The starting design, a 93-residue minibinder, lay against elongation factor Ts from Bacteria candidate phyla mainly through its fourth helix, supported by helix 3 and nearby loops. The structures and binding effects described here were inferred by computation, not observed in experiments.

Target sequence: MPISMDQIKKLRELTGARILDCQKALQEADGDLDKAVAAVEAKGLAKADKIQDRETKVGYIATYTHNTGMVAAMVEMLCETDFVAANEEFRQMVRDIAMQVAAMGAESVEDLLQQDSIKDSEKTIELVIKTLSGKIGEKMTLSRFERYAIES

Starting design: PPDSPEERRLRRLHREMVRALVEGDPERTERAARRFFAYVRELGLDDVPVTAAIDESTVIRTAREGRDVERLAEILADYLDDQLVVLKHRRLQ

The two are predicted to dock like this:
């Protein structure tokens, strides 16, 4: 059966993957959405592993201040090119991680990477980053962060 | 199935843009990018997602600066592939 555009749009909505990758995954899964989601995610993770040795020298700094004004965080995420640094999906991910740091705190980058994402409880922060990295095709490095909180 | 006339023209305009970009000719790249992106809008493909925040101005700037040209060419190839998927599905409706 030919894969419909509606099926492709649904898979893209769930995974954020490129249209061509969604089409291929659905074709290989004979239209089974759950199977296609798993395949897209696995392909992205494999890509992220293949590119992990690349250098990252540009990026984006995001900040988040809780609406009380009593907690704030700043997160630096690196990538390979300014094209990705300017990408809104990339920037939104970095802002979401800044919110994660403000809400949860972290003892180190390694600790932060292992936390479950507040925005997507099925994924660790590391998996969130790897998923986007594989989808976009550039290495991403969570390089550093800071958190300020007013104790009362 | 064989490409439609629209698909053939999209591929041709894309190829002219990428060739100019890779060859380091900023003025030719600017003219080719304007034609490619104008045709993308004419076909109603400007809402096809493109990763990495790419638009006409990015291509022109990259051609002038000469930095990360190969990466931009890869991104533009991916964009074309996605656009062609959309065009092919419109034909089969």
């Amino acid at each position: 059966m030919p894969i419909s555009m509606d099926q492709i749009k649904k898979l893209r909505e769930l995974t954020g993957a490129r249209i061509l990758d969604c089409q291929k995954a659905l074709q290989e899964a004979d239209g089974d959405l759950d199977k296609a989601v798993a395949a897209v995610e696995a392909k992205g993770l494999a890509k992220a592993d293949k590119i992990q040795d690349r250098e990252t020298k540009v990026g984006y700094i995001a900040t988040y201040t809780h609406n009380t004004g009593m907690v704030a965080a700043m997160v630096e995420m690196l990538c390979e090119t300014d094209f990705v640094a300017a990408n809104e999906e990339f920037r939104q991910m970095v802002r979401d991680i800044a919110m994660q740091v403000a809400a949860m705190g972290a003892e180190s980058v390694e600790d932060l990477l292992q936390q479950d994402s507040i925005k997507d409880s099925e994924k660790t922060i590391e998996l969130v980053i790897k998923t986007l990295s594989g989808k976009i095709g550039e290495k991403m490095t969570l390089s550093r962060f800071e958190r300020y909180a007013i104790e009362s | 199935p064989p490409d439609s006339p629209e698909e053939r023209r999209l591929r041709r305009l894309h190829r002219e843009m990428v060739r100019a970009l890779v060859e380091g000719d900023p003025e030719r790249t600017e003219r080719a990018a304007r034609r490619f992106f104008a045709y993308v809008r004419e076909l109603g493909l400007d809402d096809v997602p493109v990763t990495a925040a790419i638009d006409e101005s990015t291509v022109i700037r990259t051609a002038r600066e000469g930095r990360d040209v190969e990466r931009l060419a890869e991104i533009l190839a991916d964009y074309l592939d996605d656009q062609l998927v959309v065009l092919k599905h419109r034909r089969l409706q």

Helix 4 ran from the target's T81, F83 and E138, past its R18, I19 and L20, to its N-terminal residues. Binder side chains from both helices and the loops gathered around the target's F83. Each trial was compared with the parent sequence, the best design up to that point. Substitutions always refer to the binder.

## Trial 1: V50I+L72Q

The loop residue V50 grazed the target's N87, and L72 in helix 4 packed against its F83. V50I+L72Q likely made the binder a looser one, and the parent sequence was retained. No reliable bound arrangement emerged. A polar glutamine may have suited the aromatic ring poorly, although the substitutions were not tested separately.

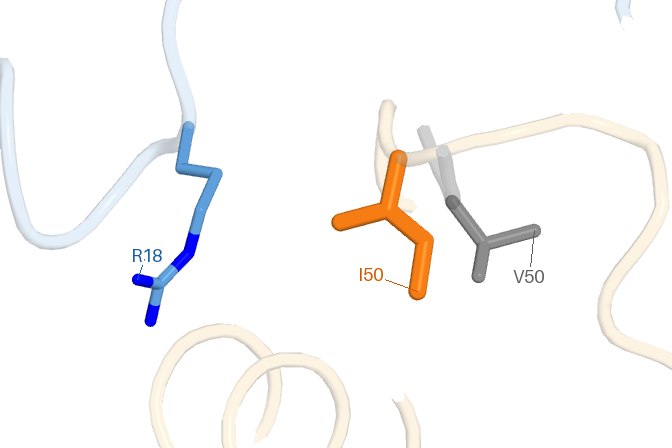
V50I near the target's R18, with the old side chain gray, the new one orange and target residues blue. Throughout, dashed lines are the polar contacts of just the one model drawn; the text counts only contacts that most of the models share.

## Trial 2: A52V+D78N

The loop residue A52 rested on the target's F83, while D78 in helix 4 met its R18 through packing, a salt bridge and a backbone hydrogen bond. The model indicated that A52V+D78N strengthened the interface, and both were carried forward. V52 still touched F83, and N78 replaced the salt bridge with a hydrogen bond. Elsewhere, the binder's T51 reached the target's K135, while its A53 and R67 lost their target contacts. Valine's larger nonpolar surface may have helped, but neither substitution could be credited alone.

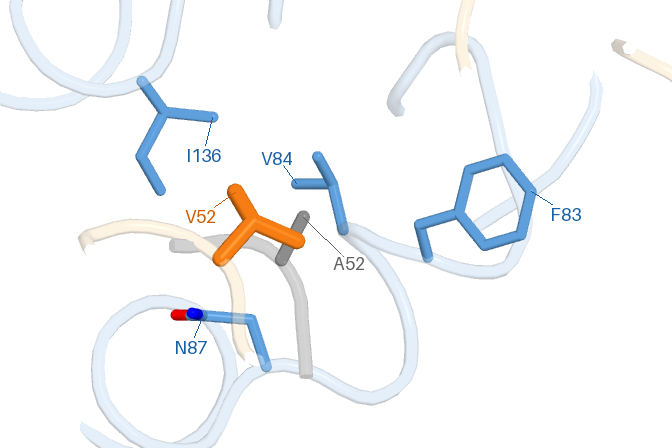
A52V with the target's F83, V84, N87 and I136.

## Trial 3: T51N

T51, in a loop, packed against the target's K135 and I136 and hydrogen-bonded through its backbone to N87. T51N was predicted to render the binder more potent at binding, and it entered the parent sequence. N51 gave up the packing, kept the N87 bond, and hydrogen-bonded to the target's R12 and G16 backbone. An amide can both donate and accept hydrogen bonds, which probably anchored the loop well enough to offset a bond lost between the binder's N78 and the target's R18.

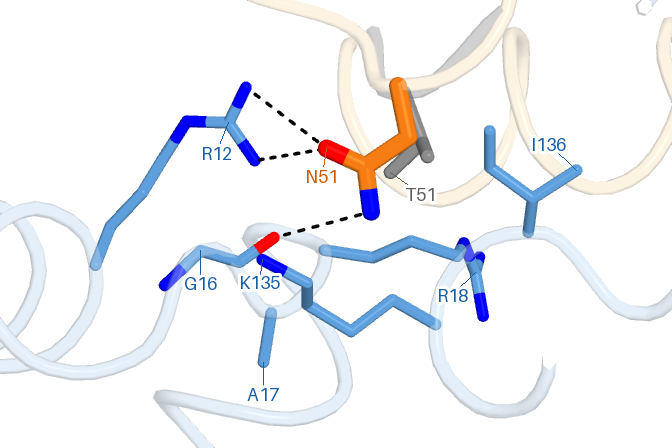
T51N with the target's R12, G16, A17, R18, K135 and I136.

## Trial 4: V50T

V50 now brushed the target's R12. V50T likely left the binder neither tighter nor looser, and it was not adopted. The similarly sized threonine made the same glancing contact, with small rearrangements around the target's R18. This peripheral position seemed indifferent to a hydroxyl replacing a methyl group.

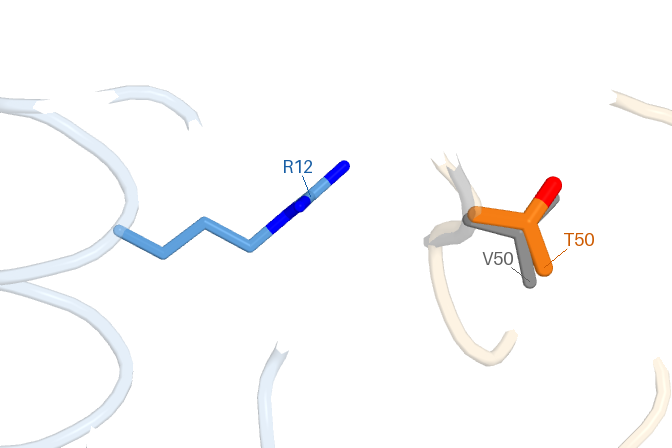
V50T beside the target's R12.

## Trial 5: D82L

D82 in helix 4 packed against the target's R18 and I19, formed a salt bridge with R18 and hydrogen-bonded to the L20 backbone. According to the model, D82L greatly weakened the interface, so it was discarded. The variant could not be placed on the target with confidence. Leucine can neither pair with arginine nor accept a hydrogen bond through its side chain, which probably removed a central anchor.

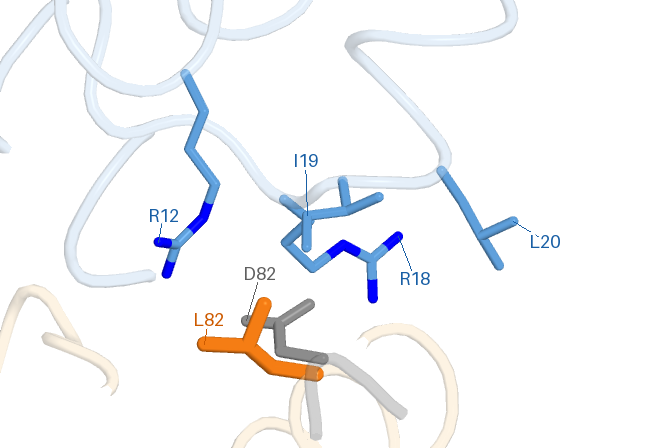
D82L with the target's R12, R18, I19 and L20.

## Trial 6: D3E+V48I+T62V

The loop residue D3 had no consistent target contact, while V48, also in a loop, and T62 in helix 3 lightly touched the target's I19 and F83, respectively. D3E+V48I+T62V was predicted to render the binder far less potent at binding, and the parent sequence stood. E3 stayed uninvolved, I48 packed against I19, and V62 against F83. The binder's P49 lost its contact with I19, and its loop formed new hydrogen bonds to the target's R12 and K135. These contacts offered no clear explanation or single culprit.

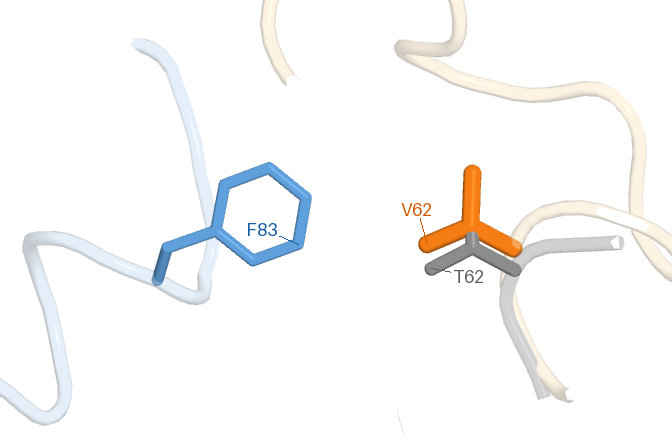
T62V beside the target's F83.

## Trial 7: V85M

V85 in helix 4 nestled against the target's I19, L20 and Q23. V85M likely made the binder much looser and was rejected. Methionine kept those neighbors and also reached the target's M5 and I8, while hydrogen bonds appeared elsewhere. The added contacts did not account for the result, though a longer, flexible side chain may have fitted less comfortably than compact valine.

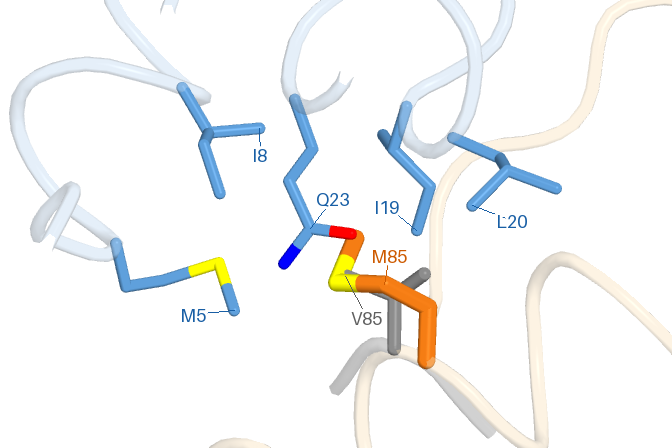
V85M with the target's M5, I8, I19, L20 and Q23.

## Trial 8: T62A

T62 in helix 3 was only just in contact with the target's F83. The model suggested that T62A weakened the interface, and threonine was kept. A62 packed against F83, but the binder's R71 no longer did. The smaller residue may have altered how the ring sat among its neighbors.

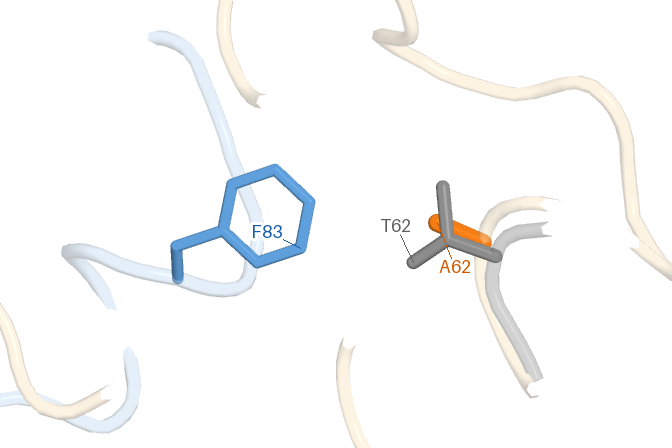
T62A beside the target's F83.

## Trial 9: L72I

L72 lay against the target's F83. L72I was computed to render the binder less potent at binding and was set aside. I72 still touched the ring, but the binder's D68 and R71 lost contact with it. The binder's N51 also lost its bond to the target's N87 and came to rest on R18. Isoleucine branches close to the backbone, which may have disturbed the packing of helix 4.

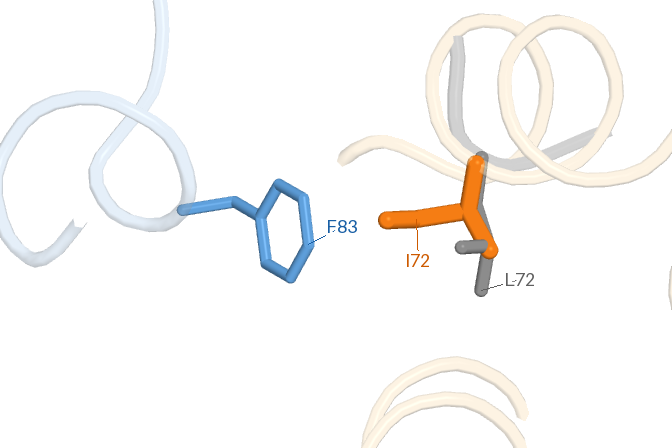
L72I beside the target's F83.

## Trial 10: N51R+V52Y+H89R

N51 hydrogen-bonded to the target's R12, G16 and N87, and V52 packed against its F83 and I136. H89 in helix 4 bonded to the target's I3 backbone and touched S4 and M5. N51R+V52Y+H89R likely made the binder far looser, leaving the parent sequence unchanged. No dependable complex was obtained. Crowding by the larger side chains, or repulsion between R51 and the target's arginines, was plausible, but the effects could not be separated.

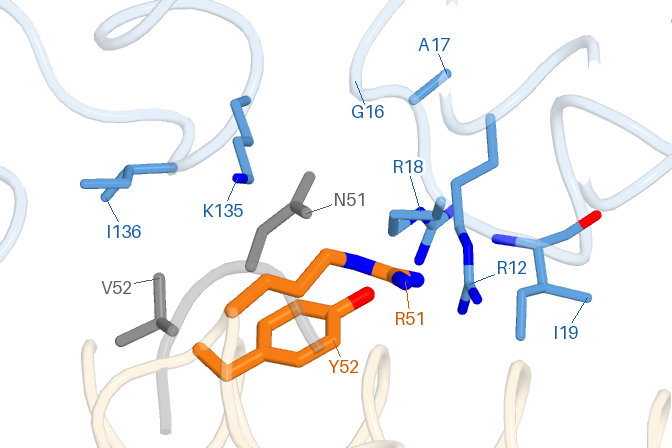
N51R and V52Y with the target's R12, G16, A17, R18, I19, K135 and I136.

## Trial 11: R71Y

R71 in helix 4 packed against the target's T81, F83 and E138, formed a salt bridge with E138 and hydrogen-bonded to the I136 backbone. In the model, R71Y severely weakened the interface, and arginine was retained. The variant's position on the target was uncertain. A rigid, neutral tyrosine presumably could not reproduce arginine's combination of reach, charge and hydrogen bonding.

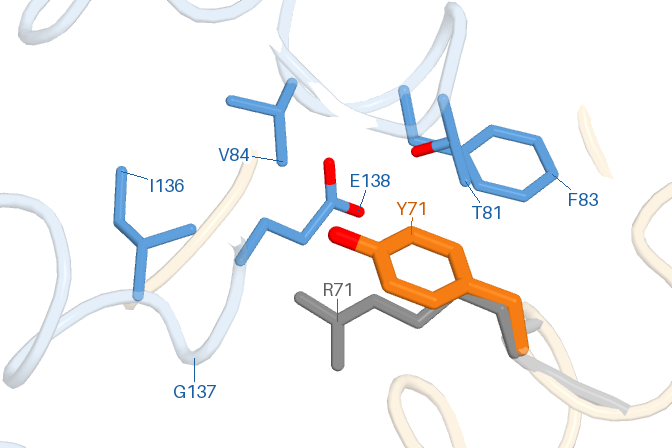
R71Y, with the variant superimposed on the parent sequence's pose, among the target's T81, F83, V84, I136, G137 and E138.

## Trial 12: D81E

D81 in helix 4 touched the target's L20. D81E was predicted to render the binder more potent at binding and was carried forward. E81 kept that contact and formed a salt bridge with the target's R18, to which the binder's N78 regained a hydrogen bond. The extra methylene probably brought the carboxylate within reach of the arginine.

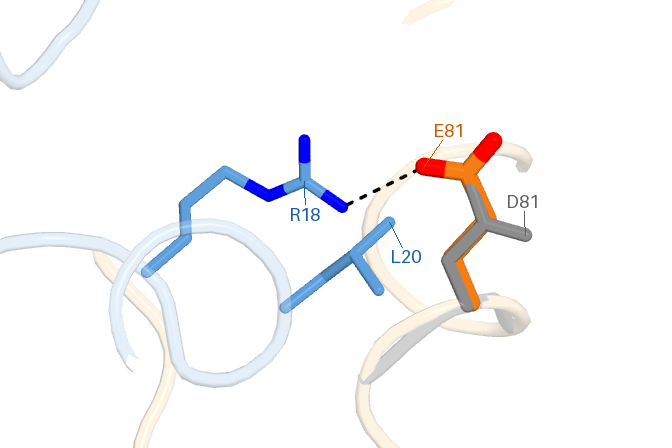
D81E with the target's R18 and L20.

## Trial 13: L72A+Y79R+K88E

L72 packed against the target's F83, whereas Y79 and K88, also in helix 4, made no lasting target contact. L72A+Y79R+K88E likely made the binder tighter, and the variant became the parent sequence. A72 still met F83, R79 and E88 remained uninvolved, and the binder's V52 gained contact with the target's V84. Alanine may have let the surfaces settle closer, but the other substitutions could have contributed through charge or helix stability.

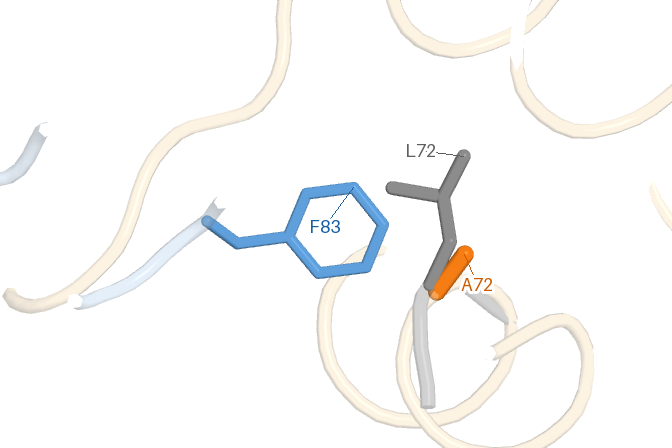
L72A beside the target's F83.

## Trial 14: H89D

H89 hydrogen-bonded to the target's I3 backbone and lay against its S4 and M5. The model indicated that H89D weakened the interface, so histidine stayed. D89 retained only the M5 contact. Aspartate is shorter and normally cannot donate a hydrogen bond, which probably loosened the hold on the target's N terminus.

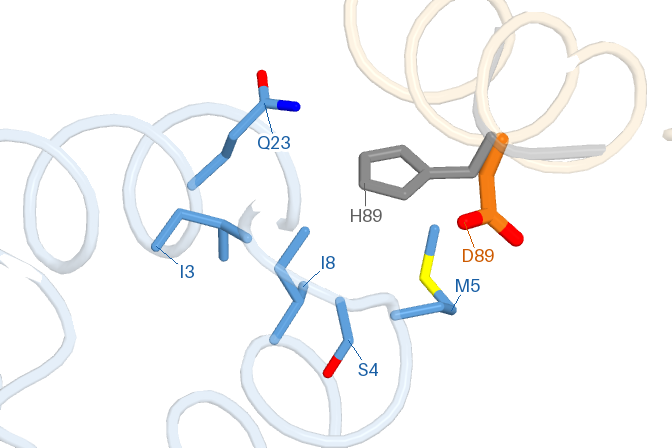
H89D with the target's I3, S4, M5, I8 and Q23.

## Trial 15: R71H+V85A

R71 engaged the target's T81, F83, I136 and E138, and V85 packed against its I19, L20 and Q23. R71H+V85A was predicted to render the binder much less potent at binding and was not kept. No trustworthy binding mode was found. Loss of the E138 salt bridge would be consistent with R71Y, although reduced packing by A85 might also have mattered.

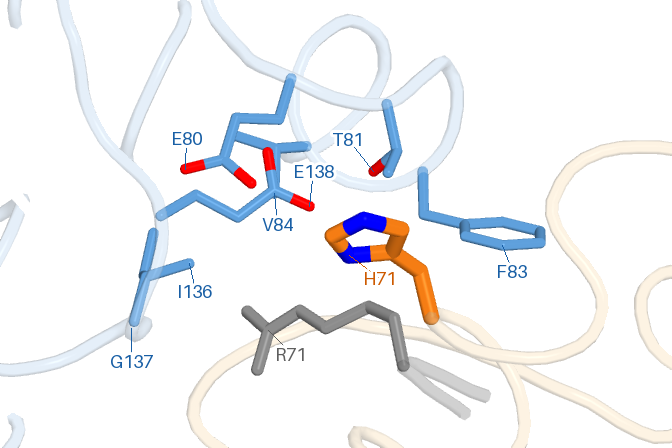
R71H with the target's E80, T81, F83, V84, I136, G137 and E138.

## The resulting design and the target's preferences

The best design, from trial 13, carried T51N+A52V+L72A+D78N+Y79R+D81E+K88E. It was predicted to bind far better than the starting design, with a confidently modeled interface.

Final design: PPDSPEERRLRRLHREMVRALVEGDPERTERAARRFFAYVRELGLDDVPVNVAIDESTVIRTAREGRDVERAAEILANRLEDQLVVLEHRRLQ

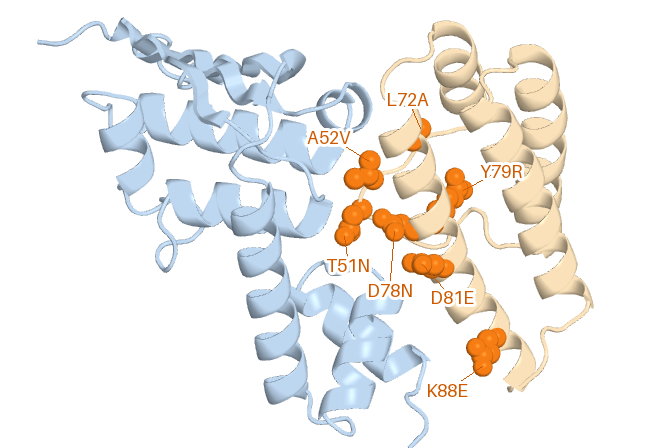
The final complex, with the target pale blue, the binder pale orange and side chains differing from the start as orange spheres.

The predictions favored polar anchors with suitable charge and reach. On the binder, these were R71 for the target's E138 and I136 backbone, D82 for its R18 and L20 backbone, and E81 for R18, supported by N78. N51 suited the target's R12 and G16, and H89 suited its N terminus.

Nonpolar contacts appeared to depend on fit more than bulk. The target's F83 was enclosed by binder residues including V52, I54, T58, A72 and I75, while the binder's compact V85 suited the target's I19 and L20. The predictions argued against removing the charge at binder positions 71 or 82, and against methionine at 85, isoleucine at 72, alanine at 62 or aspartate at 89. Support for V52, A72 and N78 was less direct, since each arrived alongside other substitutions.